# Mutating a minibinder against a CCA-adding enzyme domain protein

The target is a bacterial CCA-adding enzyme C-terminal domain-containing protein.

Target sequence: MRLSGDLRDYLMKLTRLHLRPIALAGEGVTDSAVRRLMREAGEDVDDLMILCRADITTKQVARQARYMANFERVEVLMADVMVRDEMRAFQSPVRGDEIMAVCGIEPGPVVGRLKTAIEEAILEGQIENTHAAALAYLHEIKDGIINAGD

Starting binder sequence: SNFAQMMSKIIELLEKIENGEMTIEEVVEELKKRPLLLQFFKRLMERGGIFLFMKHFMKKMKGESPEVIKKAKRYQKKMKKIYKLIKKQEAENQ

A model of the two together, with the target as the first chain:
């Protein structure tokens, strides 16, 4: 029976990468090293980490504990990178300086409230994530939020 | 993407709570079996994950109806309960 192309690629990827997380943990982990590993592992990063954790074997309790502690640090940094990258990639289609110009207002908490309202409308699906939709929405809400101020 | 895959796994667990198939406590124990997913969930909750959850959930449901929004809010409450229990258990182990 012949393996499918996808299954063969999966198995070859995991075999190629399965020692990398342990090696990474032994050298002092950095964001860039973690990002490279995550990029190479792609969709299979969780499976890779489960495989690596299962492979940890040592005859000494202290060595096993050290490997597991280092492994946990790699897992924490991977999770942190995933969330930070997604937050950075999320950008409001209307920037704060544009809100100030459109609304004729100075920097301050009201600008932040307008930006947050636009972001929430996009995330809840009230408007599209486009500059045109966000700008139209800004015009709809600006007087209410500016006048409620403080 | 790694983020989208992890978020989908979180949503599956929340659906099991919603359907009565698992309790909050059982989901916490399941997360402990998947250390990367556990760490992803913790970082999500600590770094503004309500926004990111809503973005992903709306995309998965292909809709923004009042019913989908209400469901998303119920899931957010479950996420907060899960996170609270995780933090309580970690404090007890110190």
């Amino acid at each position: 029976m012949r393996l499918s192309g996808d299954l063969r690629d999966y198995l070859m990827k995991l075999t190629r990468l399965h020692l990398r997380p342990i090696a990474l943990a032994g050298e002092g982990v950095t964001d860039s090293a973690v990002r490279r590993l995550m990029r190479e592992a792609g969709e299979d990063v969780d499976d890779l980490m489960i495989l690596c954790r299962a492979d940890i074997t040592t005859k000494q309790v202290a060595r096993q504990a050290r490997y597991m502690a280092n492994f946990e640090r790699v897992e924490v940094l991977m999770a942190d990178v995933m969330v930070r990258d997604e937050m950075r990639a999320f950008q409001s289609p209307v920037r704060g300086d544009e809100i100030m110009a459109v609304c004729g207002i100075e920097p301050g908490p009201v600008v932040g409230r307008l930006k947050t309202a636009i972001e929430e409308a996009i995330l809840e699906g009230q408007i599209e994530n486009t500059h045109a939709a966000a700008l139209a929405y800004l015009h709809e809400i600006k007087d209410g939020i500016i006048n409620a101020g403080d | 993407s790694n983020f989208a895959q992890m978020m989908s796994k979180i949503i599956e667990l929340l659906e099991k709570i919603e359907n009565g198939e698992m309790t909050i406590e059982e989901v916490v124990e399941e997360l402990k079996k998947r250390p990367l997913l556990l760490q992803f969930f913790k970082r999500l909750m600590e770094r503004g994950g309500i926004f990111l959850f809503m973005k992903h959930f709306m995309k998965k449901m292909k809709g923004e109806s009042p019913e989908v929004i209400k469901k998303a809010k119920r899931y957010q409450k479950k996420m907060k309960k899960i996170y609270k229990l995780i933090k309580k258990q970690e404090a007890e182990n110190q």

All structures and outcomes below are computed predictions, and none has been measured in an experiment.

## Trial 1: N2W

In binder helix 1, N2 hydrogen-bonds to the backbone of target M38 and rests against M82. The predicted effect of tryptophan here is negative. The binder adopts a different pose, with W2 against a patch including target F90, I122 and L123. The large ring probably fits poorly at the original site, and the starting design remains the current lead.

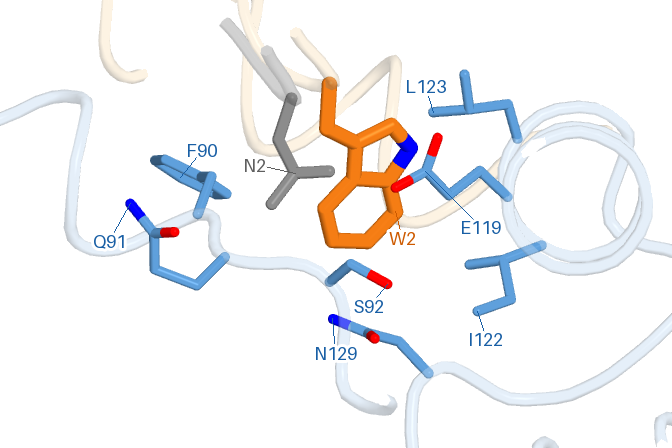
N2W near target F90, I122 and L123, with the old binder overlaid on the new pose, the old side chain gray, the new one orange and target residues blue. The close-ups each come from a single predicted structure, whose polar contacts are dashed; the text follows the consensus of the predictions, so the two can differ.

## Trial 2: R47Q

Binder R47, in helix 3, forms a salt bridge with target D80 and touches V83 and the like-charged R84. With glutamine, the modelled interaction gets stronger. Q47 keeps the V83 contact, and binder N2 and L37 gain hydrogen bonds. Relief of charge repulsion may outweigh the lost salt bridge. R47Q is carried forward.

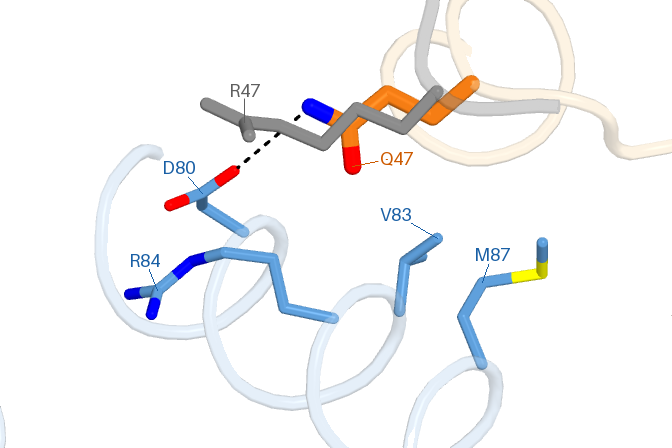
R47Q beside target D80, V83 and R84.

## Trial 3: F51P

In helix 4, binder F51 lies against target M87 and L123. Proline is predicted to be harmless but no improvement, and is not adopted. P51 retains only the L123 contact, suggesting that the aromatic ring is dispensable.

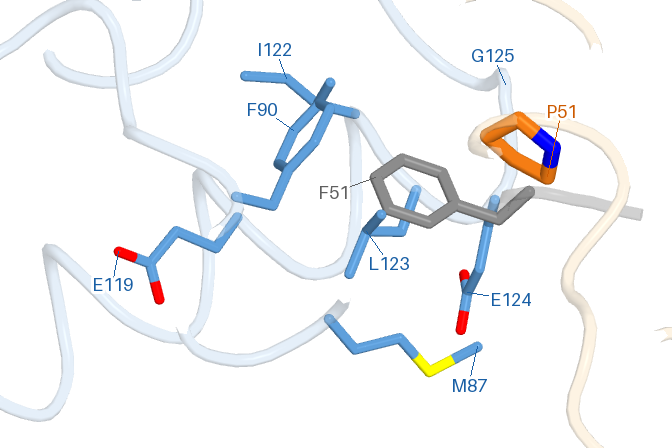
F51P near target M87, I122 and L123.

## Trial 4: R43G, K55I and V68T

Binder R43 (helix 3) pairs with target D80 and touches A79 and V83. Binder K55 (helix 4) pairs with target E86, while V68 (helix 5) has no lasting contact. Predicted affinity falls sharply with these mutations. Both salt bridges disappear: G43 only grazes target V83, and I55 meets F90. Glycine may leave a gap and loosen the helix, though its share of the loss is unknown.

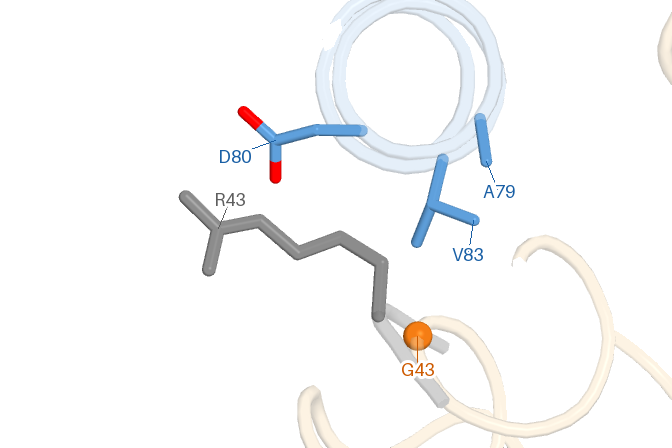
R43G opposite target A79, D80 and V83.

## Trial 5: Q39T, F40Y, L44P and Q47K

Along binder helix 3, Q39 touches target E75 and V76, F40 covers M82 and V83, and Q47 and, faintly, L44 reach V83. The set is predicted to be very harmful. In the altered pose, T39 loses contact, Y40 hydrogen-bonds to the target backbone at E86 and F90, P44 brushes E86, and K47 pairs with it. Proline within a helix and a hydroxyl on a nonpolar patch are both plausible causes.

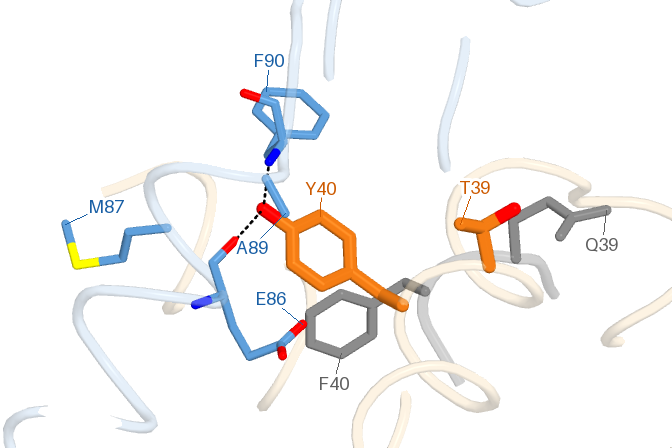
F40Y and Q39T with target E86 and F90, the old binder overlaid on the new pose.

## Trial 6: Q39S, F51P and K55Q

In the current lead, Q39 touches target E75 and V76, F51 meets M87 and L123, and K55 pairs with E86. Together, the mutations are predicted to boost binding, and all are kept. S39 still touches target E75, and Q55 rests on F90. P51 sits against target I122 and L123, with a hydrogen bond from its backbone to N129. Since F51P alone is neutral, the gain seems to need at least one partner mutation, perhaps to reseat helix 4.

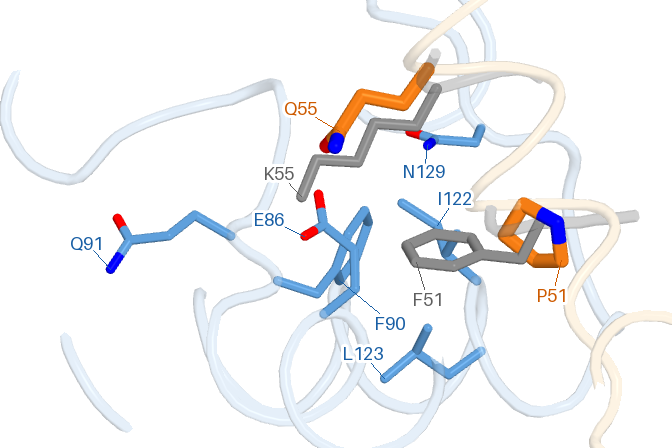
F51P and K55Q near target F90, I122, L123 and N129, the old binder overlaid on the new pose.

## Trial 7: G49K

Binder G49, in helix 4, just reaches target M87. Lysine makes the modelled interaction weaker. K49 only skims target E119, while binder P51 loses its I122 contact and N129 hydrogen bond. The added bulk may displace the helix.

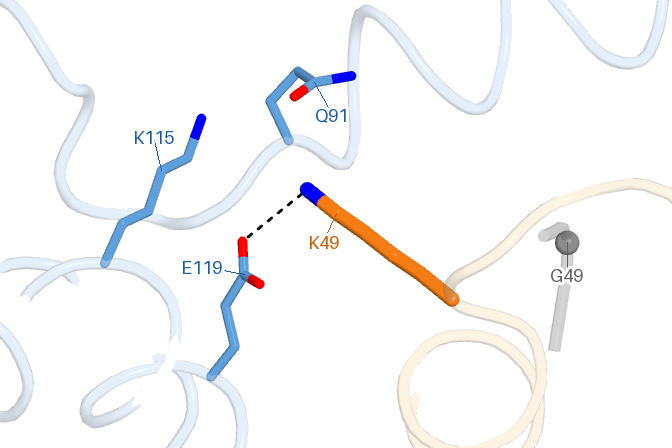
G49K near target Q91, K115 and E119, the old binder overlaid on the new pose.

## Trial 8: Q5N, R43F and P51T

Binder Q5, in helix 1, touches target E43. Binder R43 pairs with target D80 between A79 and V83, and P51 meets I122, L123 and N129. The predicted effect is strongly negative. N5 scarcely reaches E43, and F43 gains V76 but loses V83 and the salt bridge. T51 keeps the N129 hydrogen bond but trades I122 and L123 for F90. Poorer packing at binder position 43 or 51 could be responsible.

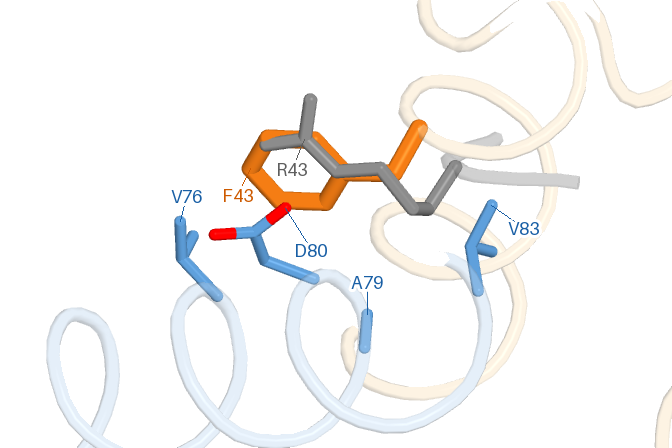
R43F with target V76, A79, D80 and V83.

## Trial 9: R34H, L37H and L52Q

Binder loop residue R34 leans on target I50, the backbone of L37 (helix 3) hydrogen-bonds to target D46, and L52 (helix 4) contacts target E86 and M87. These mutations are predicted to diminish binding greatly. The pose shifts, and although H37 hydrogen-bonds to D46, neither H34 nor Q52 holds a contact. Losing the nonpolar leucine at 52 may contribute.

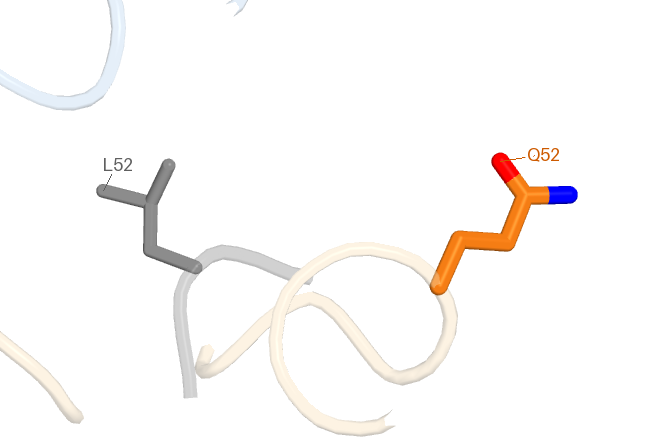
L52Q, with the old binder overlaid on the new pose and no target residue near enough to draw.

## Trial 10: N2V, M6W and L44Y

Binder N2 hydrogen-bonds to the target backbone at M38 and G42. Nearby, M6 touches target D46 and M82, while binder L44 rests on V83. The modelled interaction gets much weaker. V2 and W6 both reach target V45 and M82, but Y44 hardly meets V83. Valine's side chain cannot replace the hydrogen bonds, and the larger rings may disturb packing, as binder L36 loses target M82.

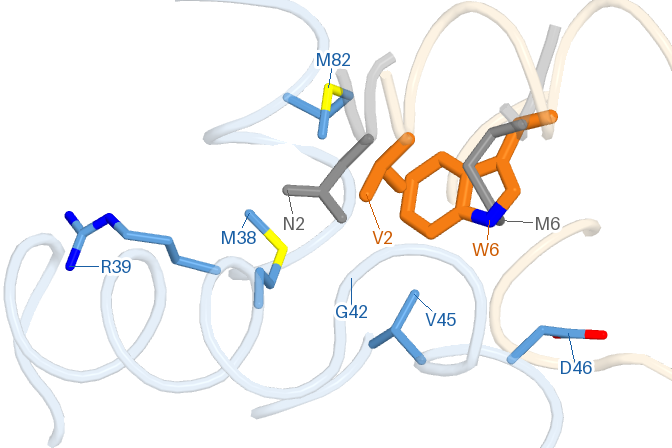
N2V and M6W near target M38, G42, V45 and M82.

## Trial 11: Q5N

Binder Q5, which touches target E43, now becomes asparagine on its own. Predicted affinity is essentially unchanged, and the current lead stands. N5 still meets E43, which points to R43F, P51T or the combination as the problem in trial 8.

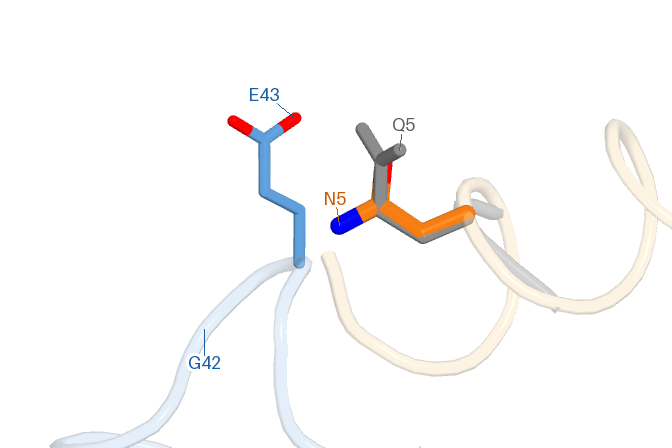
Q5N beside target G42 and E43.

## Trial 12: R34E

This mutation reverses the charge of binder R34, which lies against target I50. Predicted affinity falls steeply. E34 sits close to the acidic target D46, and the hydrogen bonds from binder L37 to D46 and from N2 to M38 vanish. Repulsion probably unsettles the surrounding interface.

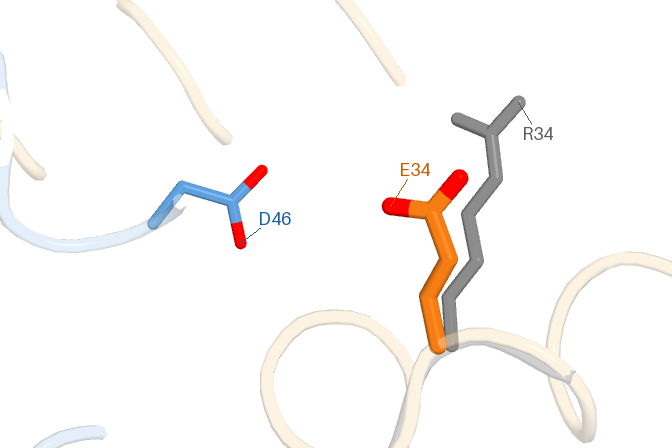
R34E near target D46, the old binder overlaid on the new pose.

## Trial 13: R34M, F40Y, L44A and E64G

Binder R34 touches target I50, while F40 and L44 together cover target M82 and V83. Binder loop residue E64 hydrogen-bonds to the target backbone at H131 and A132. The combination is predicted to be severely harmful. No reliable pose emerges, so there are no new contacts to explain it, although weakening several anchors at once is a reasonable guess.

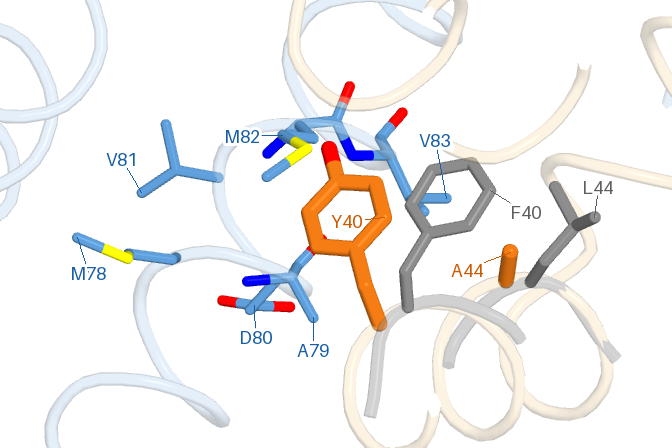
F40Y and L44A near target M82 and V83, the variant overlaid on the earlier design's pose.

## Trial 14: Q5A, L37K, R43I and K73R

Binder Q5 touches target E43, the L37 backbone bonds to D46, R43 pairs with D80, and K73 (helix 5) grazes E128. Predicted affinity rises, and this variant becomes the current lead. A5 keeps its contact, while K37 and R73 form salt bridges with target D46 and E128, respectively. I43 gives up its salt bridge but spans target V76, A79, D80 and V83. Elsewhere, binder R34 gains a salt bridge to target D47, and K9 loses one to D46. Charge matching and nonpolar packing may both help, but no mutation is isolated.

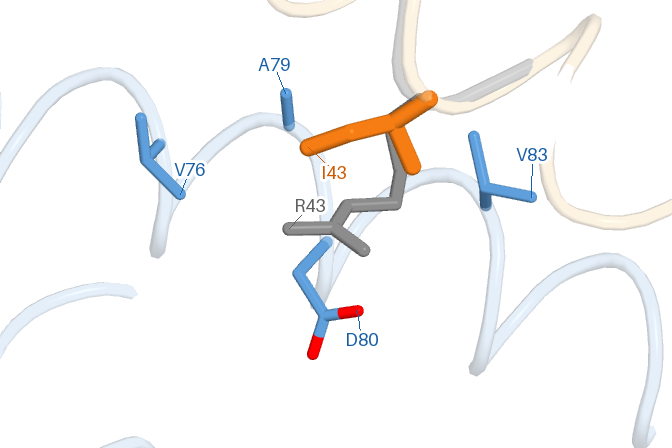
R43I against target V76, A79, D80 and V83.

## Trial 15: A5F, L36Y and P51V

Binder A5 touches target E43, L36 nestles among V45, D46, E75, M78 and M82, and P51 meets I122, L123 and N129. The set is predicted to diminish binding. F5 and V51 preserve the old contacts, whereas Y36 gains target M49 and A79 but loses M82. Binder F3 and L44 also leave target V83, so tyrosine may be wedging the surfaces apart.

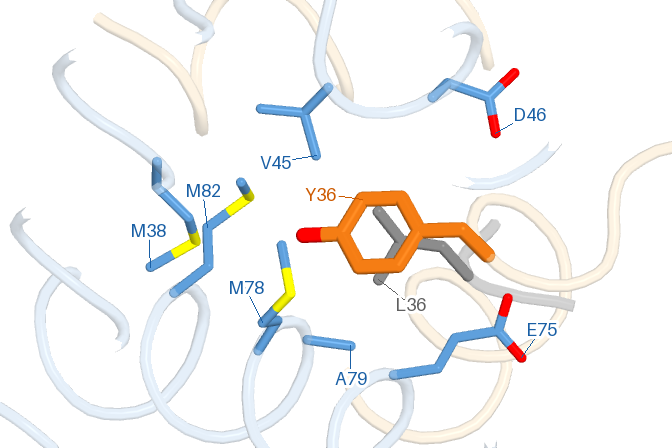
L36Y among target V45, E75, M78 and M82.

## Trial 16: R34H, Q55N and R73F

Binder R34 forms salt bridges with target D46 and D47, Q55 rests on F90, and R73 pairs with E128. Here the predicted effect is negative. H34 hydrogen-bonds to target D46 and touches I50, but N55 and F73 make no stable contact. The lost charge pairing is a likely contributor.

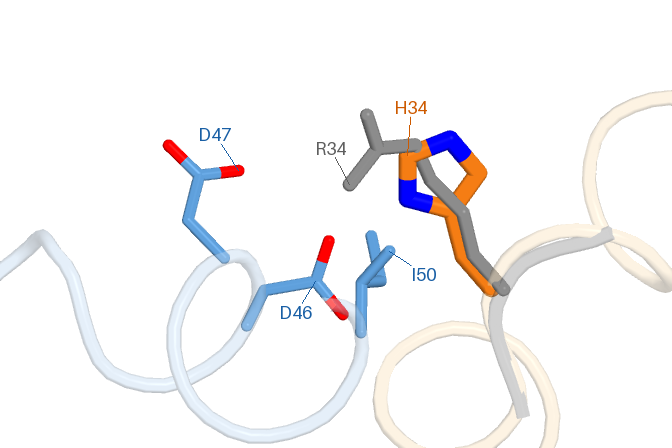
R34H near target D46, D47 and I50.

## The resulting design

The best design is that of trial 14, which carries Q5A, L37K, Q39S, R43I, R47Q, F51P, K55Q and K73R. Its modelled interaction is much stronger than that of the starting binder, and its interface is predicted with confidence.

Final sequence: SNFAAMMSKIIELLEKIENGEMTIEEVVEELKKRPLKLSFFKILMEQGGIPLFMQHFMKKMKGESPEVIKKARRYQKKMKKIYKLIKKQEAENQ

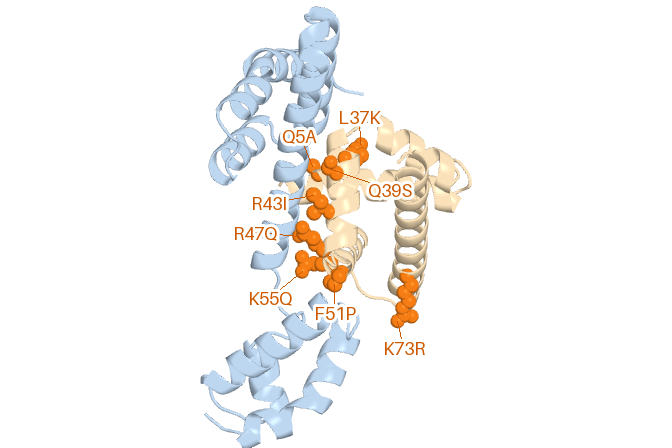
The final complex, with the target pale blue, the binder pale orange and side chains that differ from the start as orange spheres.

## What this target wants from a binder

The predictions favor a nonpolar face on binder helix 3, where L36, F40, I43 and L44 cover target V45, V76, M78, A79, M82 and V83. Around it, they favor positive side chains at binder positions 34 and 37, facing the target's D46 and D47 patch, and at 73, facing E128. Neutral glutamine suits position 47, near target R84.

Binder helix 1 is best served by asparagine at 2, which bonds to the target backbone, while position 5 tolerates smaller residues. In helix 4, the favored arrangement keeps glycine at 49 and sets P51, L52 and Q55 against target M87, F90, I122, L123 and N129. Binder E64 adds a hydrogen bond to the backbone of target H131.

Single mutations argue against negative charge at binder position 34, arginine at 47, lysine at 49 and tryptophan at 2. With less certainty, because they come in groups, the predictions also disfavor tyrosine at 36, 40 or 44, glycine at 43, proline at 44 and glutamine at 52.